The binder covers a stretch of helix near the N-terminus of its target, a DUF600 domain-containing protein from Eubacteriales, along with a neighboring strand and a patch near the C-terminus. This surface mixes hydrophobic side chains with charged ones.

The target sequence, which may be one domain of the protein: MYNITQEMKNKIQEMDEKIFKQWDYLKKAIPRIIHWSKKNNCKIYNIECVAQFGMSVDIYIFYKTDKELNIYKESNIIDLTKEAVMNILTEIGYVEEFNDKVRFSFDSDENVQRKYLGNYGLRLHDD

The starting design, a 64-residue minibinder with three helices: SEEEKAEEVLDLLREKAREEGIDPEEVVSFFKEVAEKRAKYTSEAVSKLVIYSQLLKEFIALMN

The two are predicted to dock like this:
């Protein structure tokens, strides 16, 4: 009888290799994204990327304050930021190797401090 | 607590493994191994809780 547990382990290990390659790209992208945000006066306080099943990625962008977040949500800055991220992922080769499946989330550090006592891991889990 | 939430995720994993006829503790042991490896490679914010939740989703998808 074939060992279903070993087949499962093999597939998860194959996913690890792909996730690690995704992360290699994301580590290169993050400094470029942050630089773009400073240059365009919409400074990102923290950015976290989580590789997801199906080779998509969740990109969490945190501005420092609720005020900044609300101002940016009421303007075209959110759309410009998404466009900049996708341009960067395309430029470094990520989109060609994987895909353009990105889920964006925008929040503030103030909210993380208030609701999660500064624990970003809990914030990412709660999404 | 974060630890309590992580155990809840591992309990869901045990339940899914039982449904599939797989030894729950063998799956949990393997997921802990994988989570250690992923945690070293990713951002500190991508905690073991986040990783266990990812692995549960991956496991469910692989079994479906």
């Amino acid at each position: 009888m074939y060992n279903i547990t070993q087949e499962m382990k093999n597939k998860i290990q194959e996913m690890d290799e792909k996730i690690f390659k995704q992360w290699d790209y994301l580590k290169k992208a993050i400094p470029r994204i942050i630089h773009w945000s400073k240059k365009n006066n919409c400074k990102i306080y923290n950015i976290e990327c989580v590789a997801q099943f199906g080779m998509s990625v969740d990109i969490y962008i945190f501005y420092k304050t609720d005020k900044e977040l609300n101002i940016y949500k009421e303007s075209n800055i959110i759309d410009l930021t998404k466009e900049a991220v996708m341009n960067i992922l395309t430029e470094i080769g990520y989109v060609e190797e994987f895909n353009d499946k990105v889920r964006f989330s925008f929040d503030s550090d103030e909210n993380v401090q208030r609701k999660y006592l500064g624990n970003y891991g809990l914030r990412l889990h709660d999404d | 607590s974060e630890e309590e939430k992580a155990e809840e995720v591992l309990d869901l994993l045990r339940e899914k493994a039982r449904e599939e006829g797989i030894d729950p503790e063998e799956v949990v042991s393997f997921f802990k191994e994988v989570a250690e490896k992923r945690a070293k490679y990713t951002s500190e914010a991508v905690s073991k809780l986040v990783i266990y939740s990812q692995l549960l989703k991956e496991f469910i998808a692989l079994m479906n």

All structures here are modelled, and every effect on binding is a computational judgment of the modelled interface, not a measurement.

The binder's second helix runs along target Ile12, Asp16, Phe20 and Trp23, while its third meets target Met8, Met15, Phe53 and His125. Edits always name binder residues. Each mutant is built on, and compared with, the best design so far, called the reference.

The first mutant, Ser43Trp with Ser47His, is predicted to be deleterious. The small loop serine at 43 touches target Trp23 and hydrogen-bonds to Glu48, whereas tryptophan lies against Lys27 instead. Binder His47 gains a hydrogen bond to the backbone of target Gly121, but neighboring contacts shift, suggesting that the loop fits poorly with the added bulk.

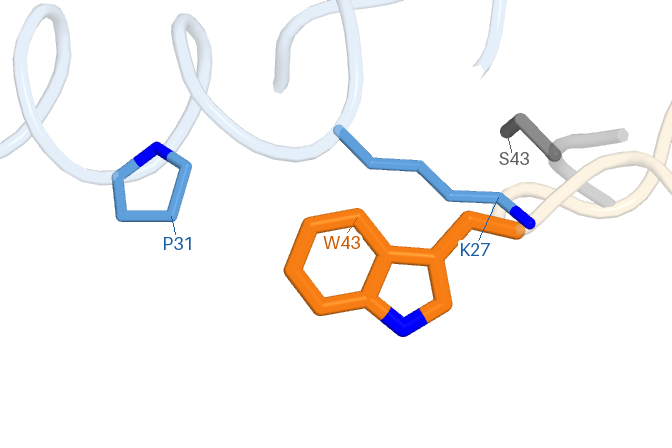
Ser43Trp near target Lys27 and Pro31, with the old binder overlaid on the new pose (old side chain gray, new orange, target residues blue). Here and below, any dashes link polar atoms that lie close in one sampled model; some don't hold up in repeat predictions, and the text doesn't count them.

Ile22Val with Glu26Gly is predicted to be neutral. Valine keeps the contact with target Ile4 and adds Tyr2, while glycine gives up a salt bridge to target Lys9. Either that bridge contributes little or the changes offset each other.

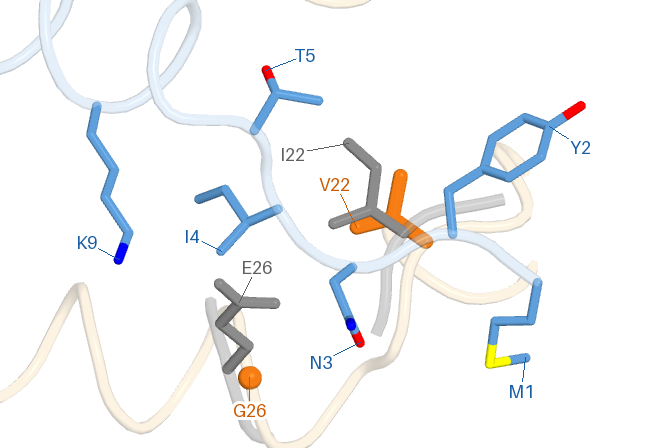
Ile22Val and Glu26Gly beside target Met1 to Thr5 and Lys9.

For Ala61Phe, the predicted effect is beneficial. Alanine in the third helix already touches target Phe53, and an aromatic ring probably buries more of that hydrophobic side chain. Binder Lys5 also picks up a contact with target Leu122. This mutant becomes the reference.

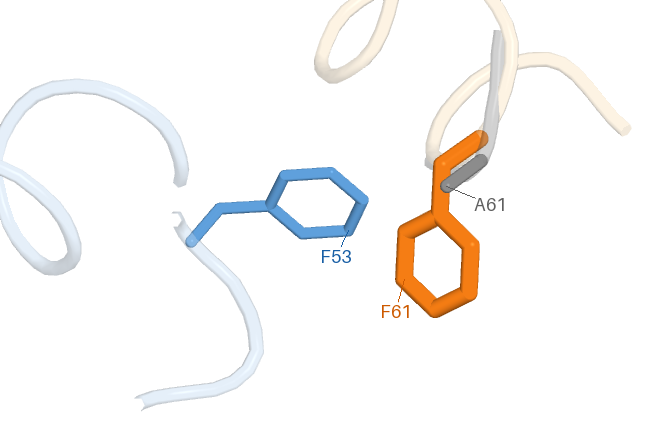
Ala61Phe beside target Phe53.

Combining Glu2Ile, Ser43Val and Phe61Ile is predicted to be strongly deleterious. The first two edits remove hydrogen bonds to target Asn119 and Glu48, respectively, and the third leaves a smaller, nonaromatic partner for target Phe53. All three positions still touch the target, and any of them could account for the loss.

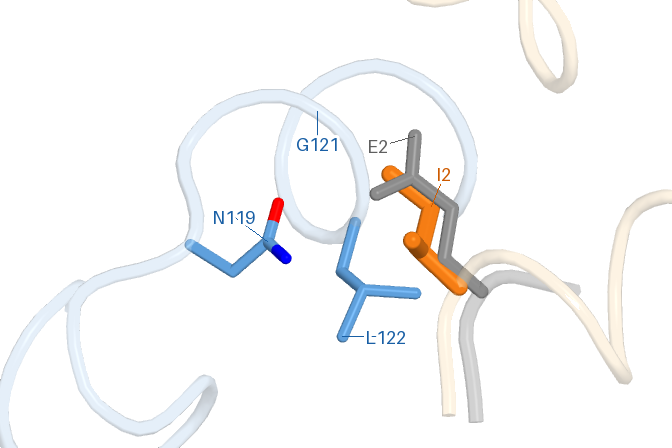
Glu2Ile near target Asn119, Gly121 and Leu122.

Ile22Ala, Arg38Tyr and Tyr41Arg together are predicted to be strongly deleterious. The mutant cannot be placed reliably on the target, so only the old contacts offer clues. Binder Arg38 forms a salt bridge with target Asp16 and joins Tyr41 against target Phe20. The edits remove that charge pairing, swap out the ring at 41 and trim the side chain touching target Ile4.

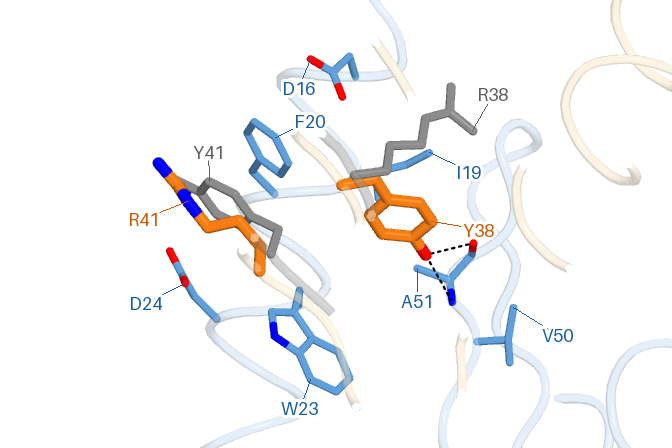
Arg38Tyr and Tyr41Arg with target residues including Asp16, Phe20, Trp23 and Asp24.

Pairing Asp23Asn with Phe30Tyr is predicted to be beneficial. Binder position 23, previously without a stable contact, now touches target Met1 and forms a backbone hydrogen bond with Tyr2, as does binder Gly21. The tyrosine at 30 keeps target Lys9 and Ile12 and trades Met8 for Ile4. Engaging the target's N-terminus may help, although the same backbone bonds appear in the Glu2Ile, Ser43Val, Phe61Ile mutant, so they neither require asparagine nor guarantee a gain. Both edits enter the reference.

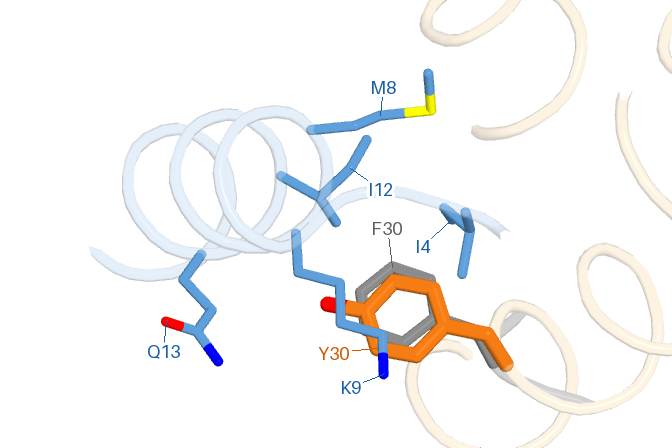
Phe30Tyr among target Ile4, Met8, Lys9, Ile12 and Gln13.

Glu2Trp with Phe59His is predicted to be strongly deleterious. Tryptophan spreads over target Asn119, Gly121 and Leu122 but loses the hydrogen bond to Asn119. The more polar histidine lets go of target Met8, and binder Glu58 and Leu62 lose target Met15, which suggests a loosened third helix.

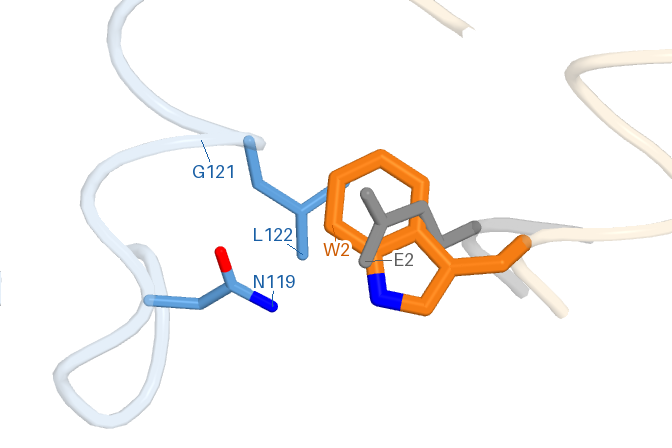
Glu2Trp near target Asn119, Gly121 and Leu122.

The prediction for Lys57Arg is neutral. Both side chains are positively charged and only graze target Phe53, so the interface changes little.

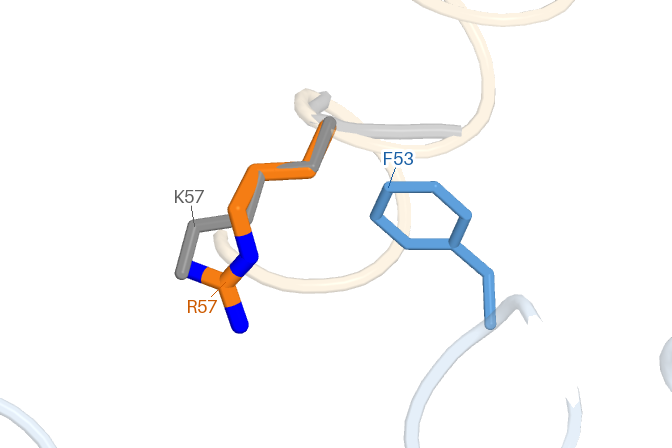
Lys57Arg near target Phe53.

On its own, Phe59Trp is predicted to be deleterious. Either ring rests against target Met8, so the contacts do not explain the difference. The larger indole may fit less well between binder and target.

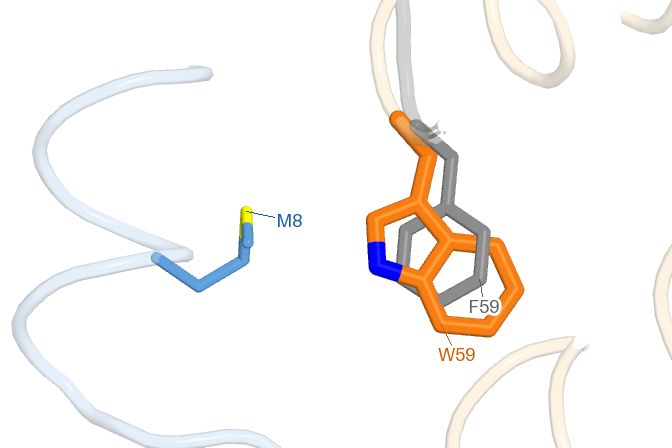
Phe59Trp beside target Met8.

A deleterious effect is predicted for Gln54Arg with Glu58Ser. Arginine exchanges a hydrogen bond to the backbone of target Ala51 for bonds to Gln52 and Tyr60 and a salt bridge with Asp58, but comes close to the target's like-charged Arg103. Serine is too short to cover target Met15 and Phe53 as glutamate does. Repulsion or lost packing may outweigh the new polar contacts.

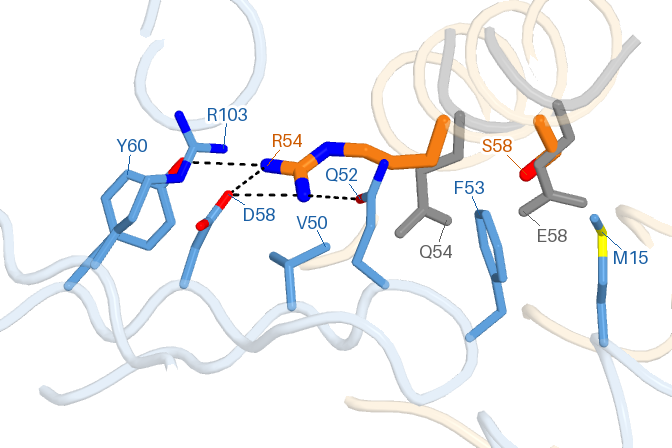
Gln54Arg and Glu58Ser with target residues including Met15, Gln52, Phe53, Asp58, Tyr60 and Arg103.

Glu26Ser plus Tyr41Trp is predicted to be neutral. Serine preserves the hydrogen bond that position 26 now makes to the backbone of target Ile4. Tryptophan keeps target Phe20 but loses Trp23 and Asp24. Meanwhile, binder Lys5 takes over from Glu2 at target Asn119, which may compensate.

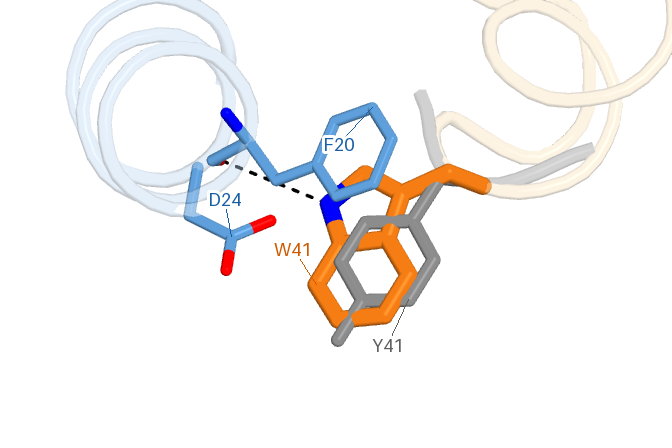
Tyr41Trp near target Phe20 and Asp24, with the old binder overlaid on the new pose.

Together, Glu26Asp, Val27Leu and Ser53Ala are predicted to be beneficial. Aspartate retains the bond to the backbone of target Ile4, and leucine reaches that residue's side chain, which valine does not steadily touch. Binder Asn23 adds a hydrogen bond to target Asn3, while alanine gives up the one to target His125. A closer fit around the N-terminus is a plausible cause, though no edit is isolated. All three carry forward into the reference.

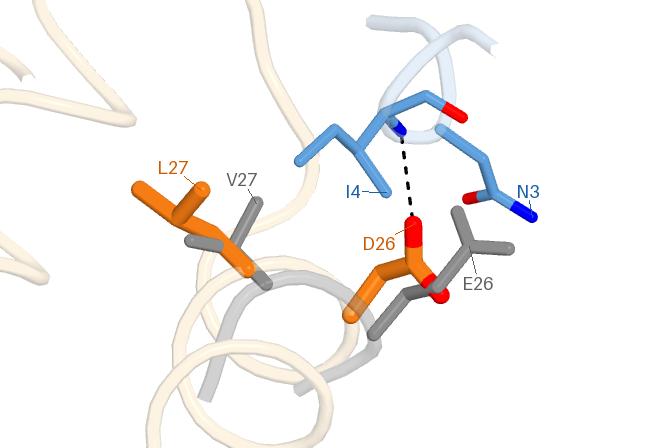
Glu26Asp and Val27Leu beside target Asn3 and Ile4.

The combination of Lys5His, Gln54Leu and Phe59Lys is predicted to be strongly deleterious. No dependable binding arrangement emerges. In the reference, these positions touch target Leu122, the Ala51 backbone and Met8, respectively. Leucine cannot make glutamine's side-chain hydrogen bond, and lysine puts a charge at a hydrophobic site, either of which could be costly.

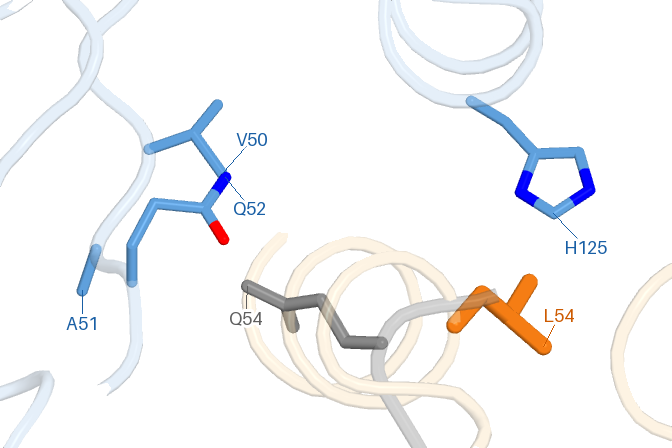
Gln54Leu near target Val50, Ala51, Gln52 and His125.

Ser1Met is predicted to have a neutral effect. The binder's first residue goes from no lasting contact to a glancing one with target Leu122, probably too peripheral to matter. Binder Phe59 also slips from target Met8, with no evident penalty.

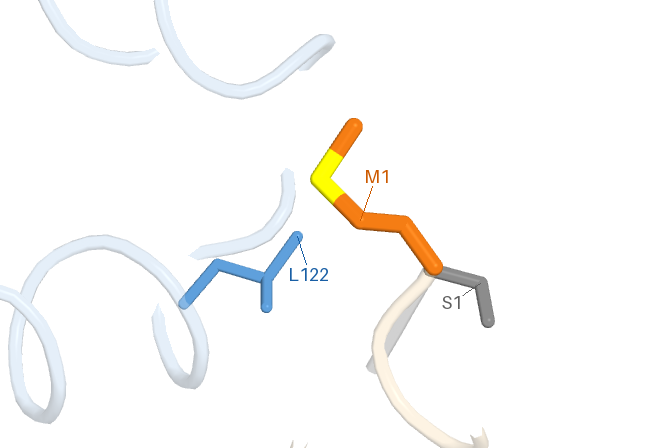
Ser1Met near target Leu122.

For Ala39Glu with Asn64Asp, the predicted result is neutral. Neither position holds a contact with the target before or after, so the added negative charges have no direct partner there.

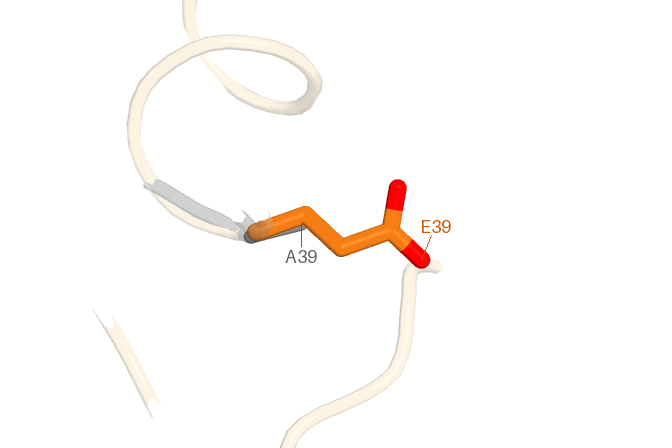
Ala39Glu, with no target residue close enough to draw.

Phe31Trp with Leu62Tyr is predicted to be strongly deleterious. Tryptophan only brushes target Ile12, where phenylalanine sits firmly. Tyrosine keeps target Lys11 and reaches Met8 but abandons Ile12 and Met15. Binder Glu58 and Phe61 lose target Met15 too, as though the larger rings prop the surfaces apart.

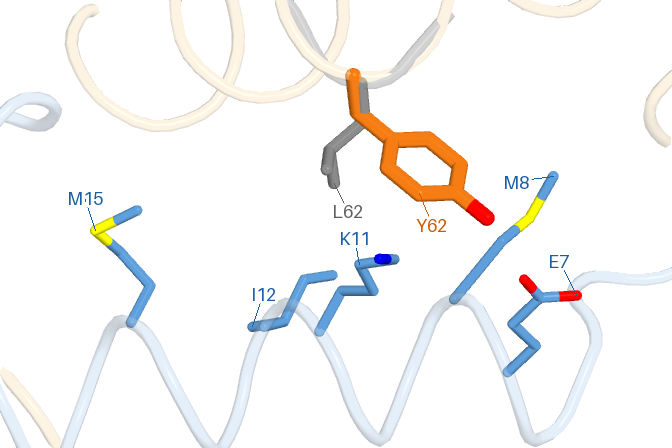
Leu62Tyr among target Glu7, Met8, Lys11, Ile12 and Met15.

A strongly deleterious effect is predicted for Ile22His, Asn23Phe and Tyr30Phe together. Histidine only skims the target's N-terminal residues, where isoleucine rests against Met8. Phenylalanine at 23 keeps the backbone bond to target Tyr2 but loses the hydrogen bond to Asn3, and binder Asp26 releases target Asn3 and Ile4. Position 30 keeps its partners, so the disturbed loop is the likelier cause.

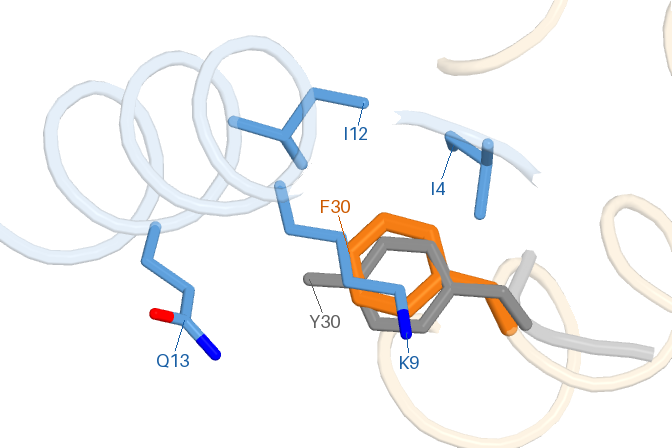
Tyr30Phe among target Ile4, Lys9, Ile12 and Gln13.

The best design overall carries Asp23Asn, Glu26Asp, Val27Leu, Phe30Tyr, Ser53Ala and Ala61Phe. Its interface is modelled with confidence, and its predicted binding is far better than that of the starting design.

The final sequence: SEEEKAEEVLDLLREKAREEGINPEDLVSYFKEVAEKRAKYTSEAVSKLVIYAQLLKEFIFLMN

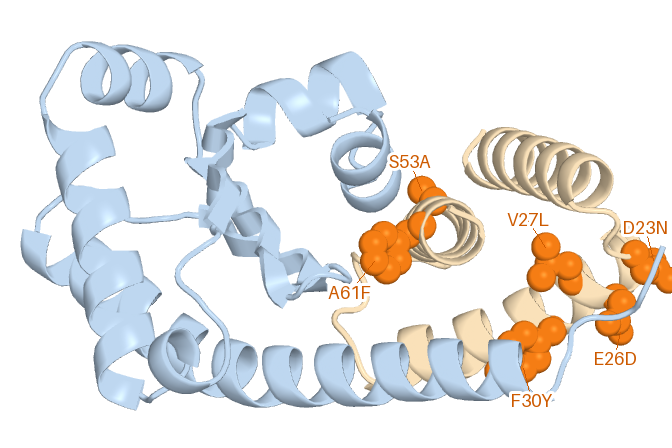
The final complex, with the target pale blue, the binder pale orange and side chains that differ from the start shown as orange spheres.

Against this target, the predictions favor well-fitted hydrophobic side chains over Met8, Ile12, Met15 and Phe53, supplied by binder Phe31, Phe59, Leu62 and, with the clearest single-edit support, Phe61. At the target's N-terminus, they favor the combination of Ile22, Asn23, Asp26, Leu27 and Tyr30, which joins hydrogen bonding with packing around target Ile4. They also favor keeping an aromatic ring at binder position 41 for target Phe20, and the polar binder residues Glu2, Arg38, Ser43 and Gln54 for target Asn119, Asp16, Glu48 and the Ala51 backbone, although this evidence comes from combined edits.

Binder positions 1, 39, 57 and 64 tolerate the substitutions tried. The changes to avoid are tryptophan at 59 and, more tentatively, polar residues there, larger rings at 31 and 62, bulk in the loop at 43, a shortened side chain at 58, and positive charge near target Arg103.